User: The target is a RelE/ParE family toxin of a type II toxin-antitoxin system, from unclassified Candidatus Bathyarchaeota: MNRKYRIEFTPRFRRRFKALSRDVQVRILRKVKLLQDDPYLGKPLRGEWRGIYSLRIGNFRVLYQLKDDCVFLLTVAHRKRIYQRQS

The starting binder is this nanobody: QVQLVESGGGLVQAGGSLRLSCAASGRTISTYTVGWFRRAPGKEREFVATIGARGDNTFYTDSVKGRFTISRDHAKNTVSLQMNSLRPEDTAVYYCAASLFNYLLVEEDFFDYWGQGTRVTVSA

Here is the predicted structure of the unmutated complex.
Amino acid sequence: MNRKYRIEFTPRFRRRFKALSRDVQVRILRKVKLLQDDPYLGKPLRGEWRGIYSLRIGNFRVLYQLKDDCVFLLTVAHRKRIYQRQS
Amino acid sequence: QVQLVESGGGLVQAGGSLRLSCAASGRTISTYTVGWFRRAPGKEREFVATIGARGDNTFYTDSVKGRFTISRDHAKNTVSLQMNSLRPEDTAVYYCAASLFNYLLVEEDFFDYWGQGTRVTVSA
């Protein structure tokens, strides 16, 4: 039984996504679309970010979490910045 | 499984109007971002208009702004495209599409479900 997950853009993700170049936006959307069929494609995070997954798109990371049949896109940033200023 | 069915196509003279409708079976269409696309003879399918999930925010391709209106009827579980001031270049097969993304999208690759299309012919 194949189910497709819904993809939910949170307000933070929308703001950061809009700031990216169109080329990067398209690459992110194509990779994020794969989560509809395999929501565990990203790597699970640990510690204070338990329950959150990280999806790699080149030098960018999309953080997301799963709830029911939905993938919530939480944020996107360059890999050097995605974890450094989370306080 | 979501099935989308378009209706309202036909033959109309330039300057006339048509109203296309998109109905969903199985699931509520309001949970999807919905778009209208069209394919003219000999051309690739192109974006026309989109309306966002859970709201009424809309976006239109430049050539139809001010002439076409996309809207939802939540009670009827439909999305409509009102096409006014039609021109011969609007002649195409019109497709309704739905996306599991809750973001306004203009690229057909991000739409997951598609109708069979309804033909619109605008005579000179």

Where does it sit?

Expert: Its CDR3 loop lies along the target strand running from Arg6 to Phe9 and against neighboring helices. There the target offers hydrophobic Ile7, Phe9, Phe17 and Leu29 among many lysines and arginines. Numbering is sequential along each chain, without an antibody scheme. All structures and effects described here come from computation, not from experiment.

User: With the starting design as the parent, what does p.Tyr103Phe in CDR3 do?

Expert: The mutant comes out behind in the prediction. Binder Tyr103 rests against target Phe9, Arg14 and Phe17, whereas the phenylalanine version cannot be placed reliably. Only the hydroxyl is removed, which suggests that it matters, although no specific hydrogen bond accounts for this.

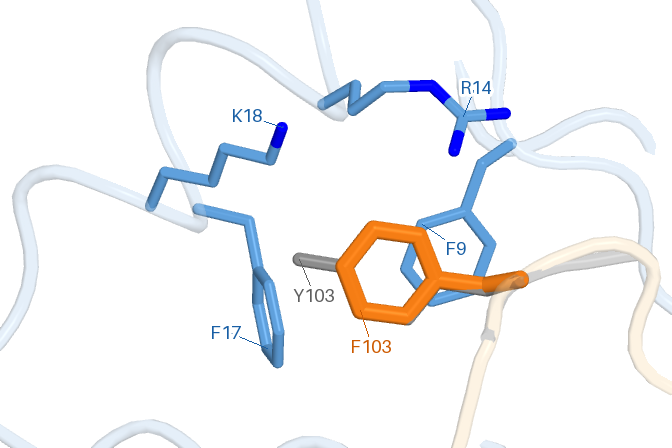
The p.Tyr103Phe site, with the old side chain gray, the new one orange, and target Phe9, Arg14, Phe17 and Lys18 blue. The close-ups each come from a single predicted structure, whose polar contacts are dashed; a bond that most other predictions lack is treated as absent in the text.

User: And p.Tyr103Val?

Expert: It also falls behind, with no dependable model of the complex. Short, branched valine probably cannot cover the surface that tyrosine spans between target Phe9 and Phe17.

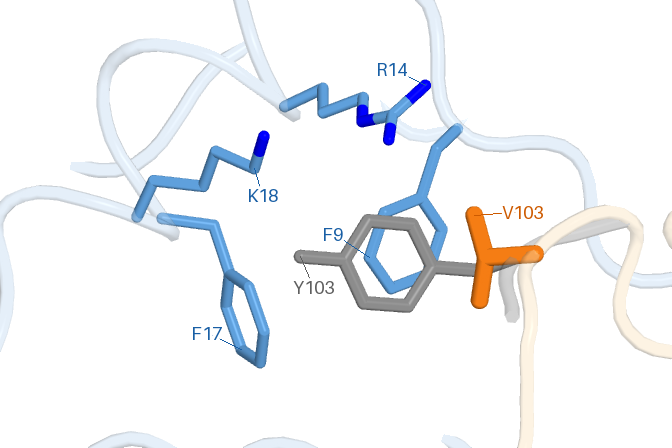
Mutation p.Tyr103Val beside target Phe9, Arg14, Phe17 and Lys18.

User: What about p.Asp112Thr, further along the loop?

Expert: The prediction puts it level with the parent, which is kept. Binder Asp112 forms a salt bridge with target Lys33, while threonine leans on target Lys4 instead. Binder Tyr32 also gains contact with target Arg6, and the backbone of binder Asp109 hydrogen bonds to Lys33. The bridge seems either dispensable or offset by these gains.

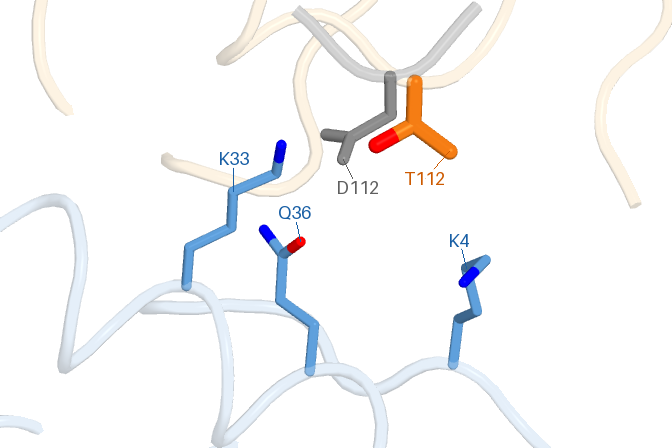
Mutation p.Asp112Thr with target Lys4, Lys33 and Gln36.

User: How does p.Tyr103Met fare?

Expert: This mutant ends up behind, and its placement is uncertain. Methionine is long and hydrophobic, but a flexible chain may be a poor substitute for tyrosine's flat, polar-tipped ring against target Phe9, Arg14 and Phe17.

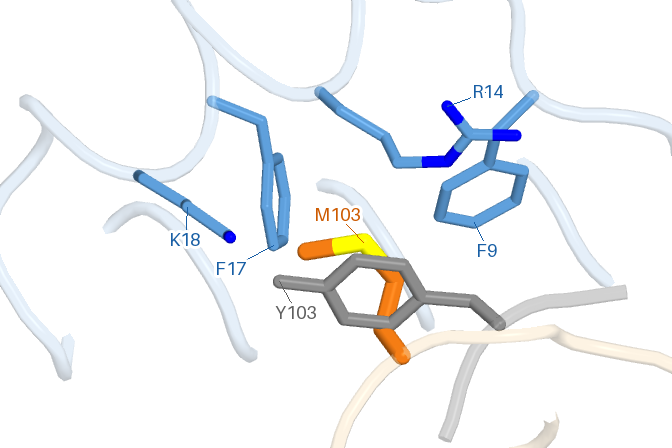
Target Phe9, Arg14, Phe17 and Lys18 around p.Tyr103Met.

User: What happens with p.Leu105Lys?

Expert: It comes out far behind in the prediction. Leu105 in the binder's CDR3 only grazes target Leu29, and the mutant has no trustworthy pose, so the contacts explain little. A positive charge may be costly beside a hydrophobic patch on an already basic surface.

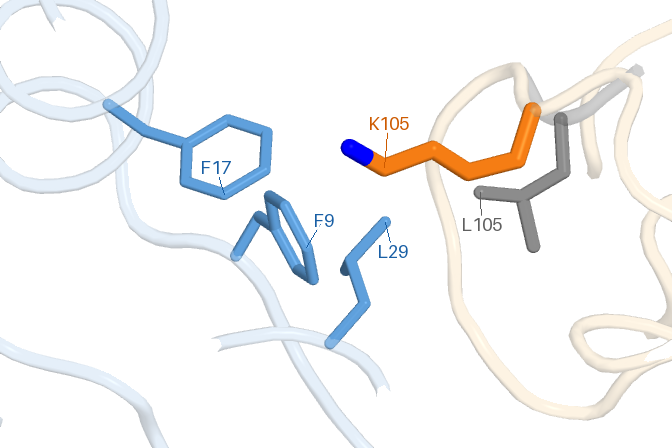
Mutation p.Leu105Lys overlaid on the parent's pose, with target Phe9, Phe17 and Leu29.

User: And p.Leu100His?

Expert: Histidine leaves the design behind the parent. Binder Leu100, early in CDR3, nestles against target Lys4, Arg6 and Gln36, and its backbone hydrogen bonds to that of target Ile7. The mutant's arrangement is unresolved, but a rigid polar ring may fit those long side chains less well than leucine.

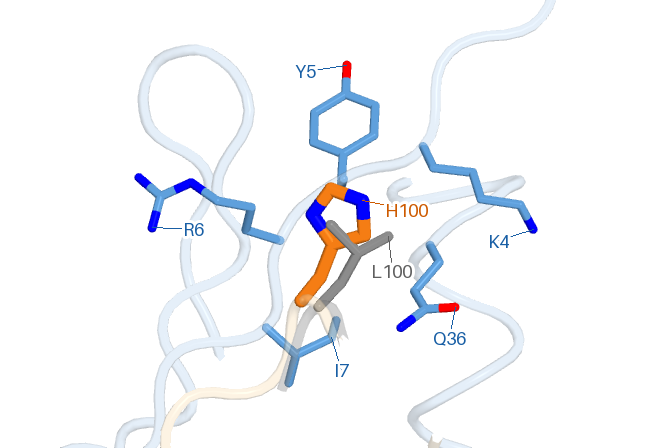
Mutation p.Leu100His overlaid on the parent's pose, with target Lys4, Tyr5, Arg6, Ile7 and Gln36.

User: What about p.Leu100Glu?

Expert: That one lands far behind, without a reliable pose. An acid might look suited to target Lys4 and Arg6, but their side chains also have hydrocarbon stems. Leucine probably uses that nonpolar surface, where glutamate would pay a price for shedding water.

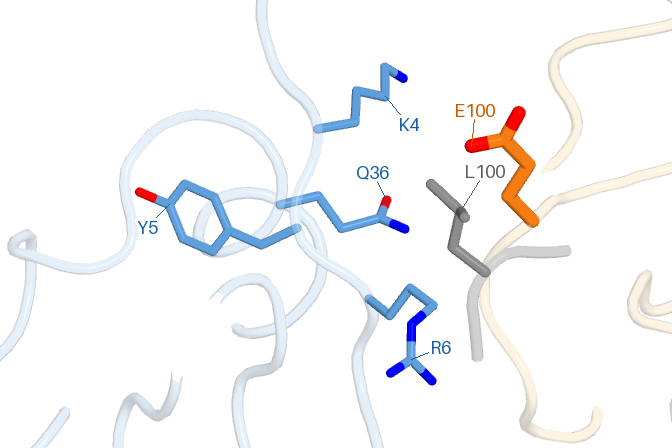
Mutation p.Leu100Glu beside target Lys4, Tyr5, Arg6 and Gln36.

User: What does p.Asn102Lys do?

Expert: The prediction places it far behind. Binder Asn102 pairs backbone to backbone with target Ile7 and hydrogen bonds to target Glu8 and the Phe9 backbone, while its own backbone bonds to target Arg14. No convincing pose emerges with lysine, which is probably too long for this close network, despite the acidic Glu8 nearby.

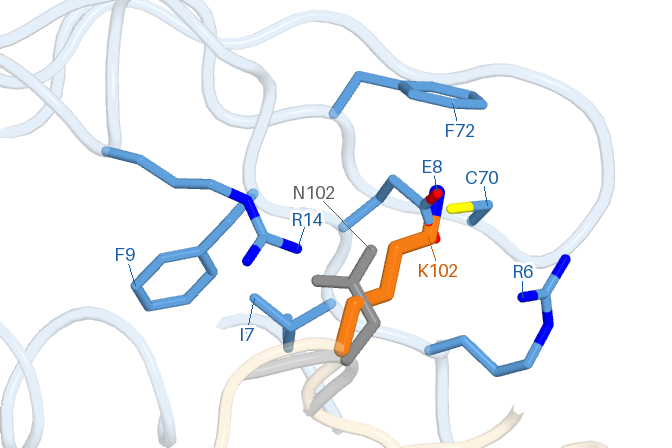
Mutation p.Asn102Lys overlaid on the parent's pose, with target residues including Ile7, Glu8, Phe9 and Arg14.

User: How about p.Asp109Glu?

Expert: It comes out far ahead in the prediction and becomes the parent. Asp109 in the binder's CDR3 merely brushes target Lys33, whereas glutamate lies against target Arg30 and forms a salt bridge with it. The charge is unchanged, so the extra methylene apparently supplies the reach to this helix residue.

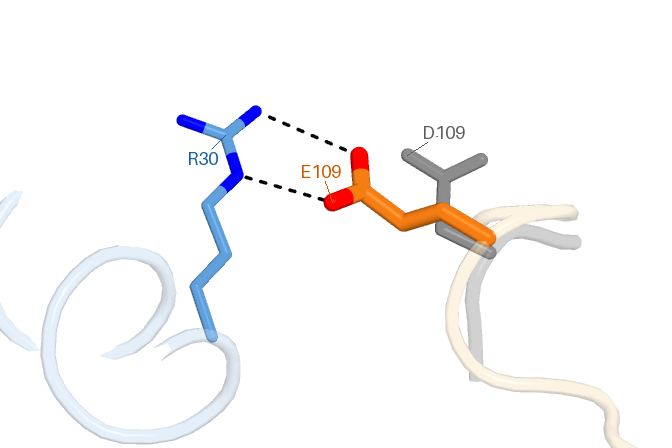
Mutation p.Asp109Glu with target Arg30.

User: On that parent, what does p.Asp112Lys do?

Expert: The mutant drops behind. It gives up the salt bridge to target Lys33 and sets a positive charge against target Lys4. Binder Thr31 gains contact with target Arg6, and the binder's Glu109 backbone bonds to Lys33. Since threonine loses the bridge without falling behind, repulsion is the likelier cause.

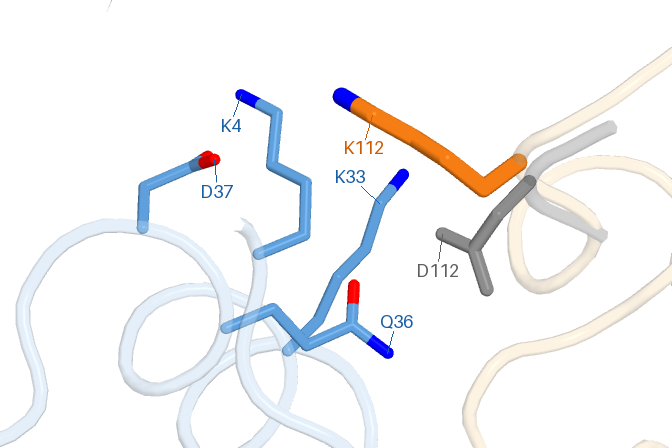
Target Lys4, Lys33, Gln36 and Asp37 around p.Asp112Lys.

User: And p.Leu100Tyr?

Expert: It finishes behind the parent. Tyrosine still touches target Lys4, Arg6 and Gln36, but the backbone hydrogen bond to target Ile7 is gone. The bulkier ring may push the loop away from the strand.

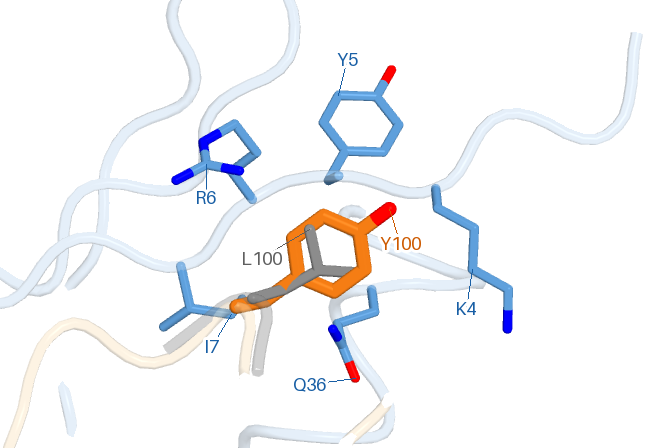
Mutation p.Leu100Tyr with target Lys4, Tyr5, Arg6, Ile7 and Gln36.

User: What comes of p.Tyr103Asn?

Expert: Asparagine puts the design far behind in the prediction, with no settled placement. A small polar group presumably cannot replace the ring's packing against target Phe9, Arg14 and Phe17. Taken with the other replacements, this suggests that both ring and hydroxyl count.

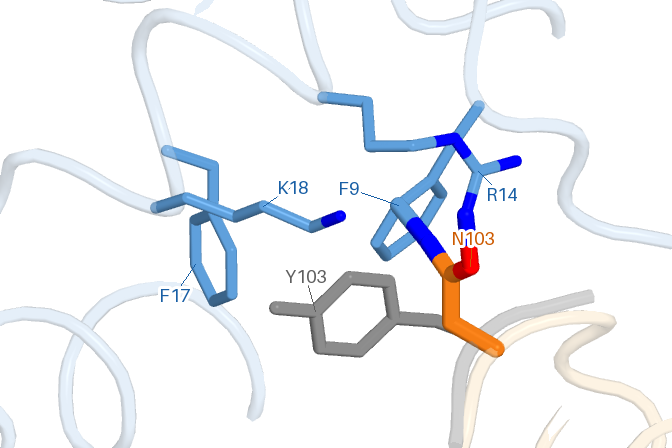
Mutation p.Tyr103Asn beside target Phe9, Arg14, Phe17 and Lys18.

User: What about its neighbor, p.Leu104Glu?

Expert: This mutant comes out ahead and is the new parent, retaining Glu109. Binder Leu104 has no consistent partner, while glutamate forms a salt bridge with target Arg14, plausibly putting an idle position to use beside a basic helix. Binder Arg54 in CDR2 also gains a salt bridge to target Glu8, and binder Asn102 settles against target Phe9, so the benefit may be spread out.

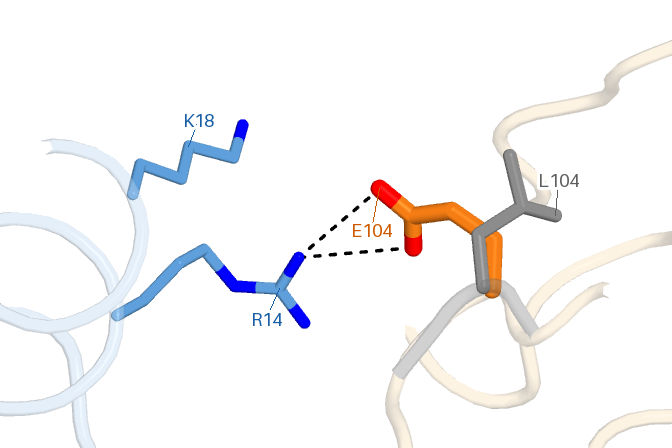
Mutation p.Leu104Glu with target Arg14 and Lys18.

User: How does p.Phe101Ile fare?

Expert: The prediction puts it ahead, so it is carried forward with both glutamates. Binder Phe101 contacts target Ile7, Phe9, Leu29, Val32 and Lys33, of which isoleucine keeps only Ile7 and Lys33. Binder Leu100 also loses touch with target Gln36, and binder Asn102 loses its packing and hydrogen bond with Phe9. These losses do not explain the gain; perhaps a beta-branched residue favors the extended backbone that pairs with the target strand.

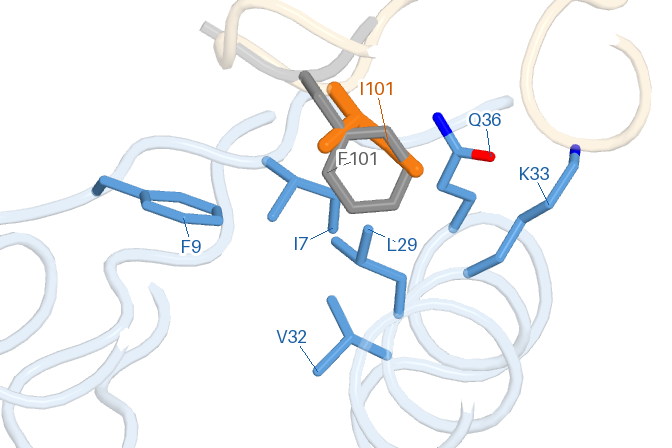
Target Ile7, Phe9, Leu29, Val32, Lys33 and Gln36 around p.Phe101Ile.

User: And p.Tyr113Ile?

Expert: It comes out about even, and the parent stays. Binder Tyr113, at the end of CDR3, only skims target Lys4, and isoleucine makes no lasting contact, though binder Thr31 now meets target Arg6. The position appears peripheral.

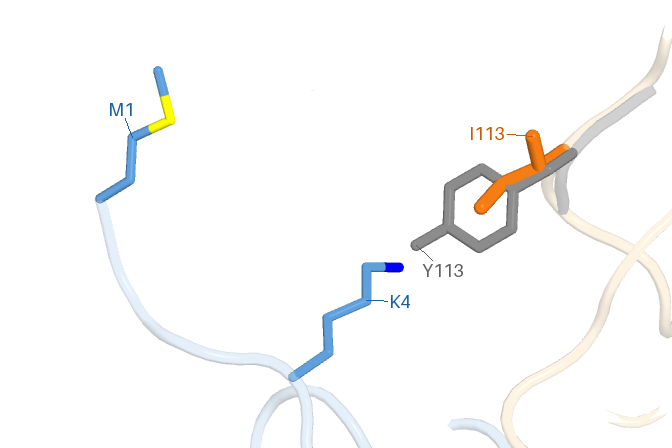
Mutation p.Tyr113Ile beside target Met1 and Lys4.

User: What does p.Glu109Gln do?

Expert: Mutant and parent are roughly tied in the prediction, so glutamate remains. Glutamine replaces the packing and salt bridge at target Arg30 with a hydrogen bond. It matches glutamate's length, which suggests that reaching Arg30 with a polar group matters more than carrying a charge.

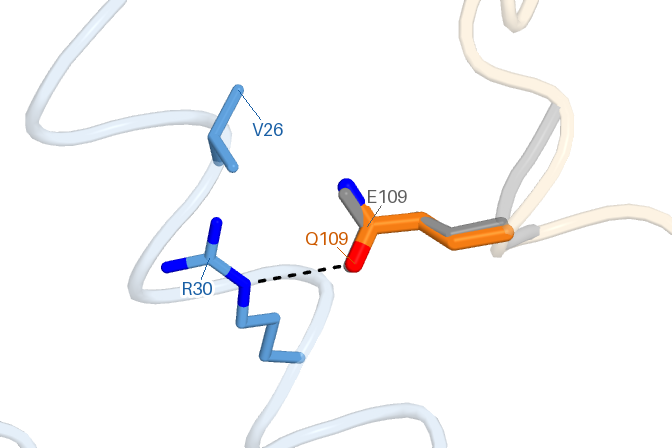
Mutation p.Glu109Gln with target Val26 and Arg30.

User: Which design ranks highest overall?

Expert: The one combining p.Phe101Ile, p.Leu104Glu and p.Asp109Glu comes out far ahead of the start in the prediction, with a confidently modelled interface. Its sequence is: QVQLVESGGGLVQAGGSLRLSCAASGRTISTYTVGWFRRAPGKEREFVATIGARGDNTFYTDSVKGRFTISRDHAKNTVSLQMNSLRPEDTAVYYCAASLINYELVEEEFFDYWGQGTRVTVSA

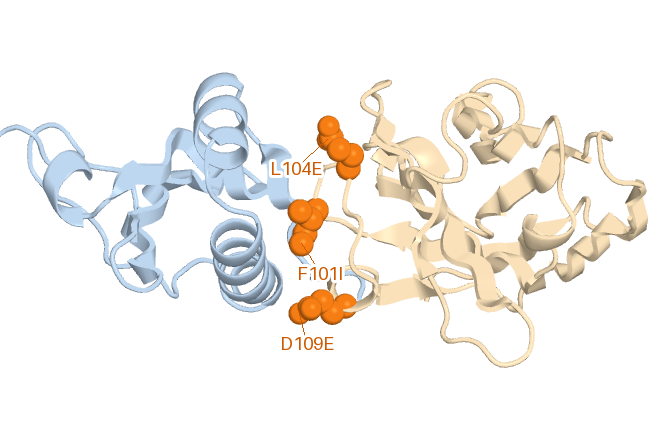
The whole final complex, with the target pale blue, the binder pale orange and side chains that differ from the start as orange spheres.

User: What does this target want from a binder?

Expert: The predictions favor a CDR3 that pairs with the target strand at Ile7 through the backbones of binder Leu100 and Asn102, with the asparagine also bonding to target Glu8. Between them, isoleucine is preferred to phenylalanine. Binder Tyr103 covers target Phe9, Arg14, Phe17 and Lys18, while binder Leu105 and Phe110 lie against target Leu29.

Around that core, they favor polar side chains long enough to reach the basic helices: glutamate at binder position 104 for target Arg14 and Lys18, and glutamate or glutamine at 109 for target Arg30. Binder Glu107 bridges to target Arg22, although no mutant tests it or Phe110. Binder position 112 accepts aspartate or threonine, and 113 tyrosine or isoleucine.

On the binder, the predictions disfavor lysine at 102, 105 or 112, histidine, glutamate or tyrosine at 100, and every tested replacement of Tyr103. Even on this basic surface, an added acid is expected to help binding where it reaches a partner without displacing useful packing.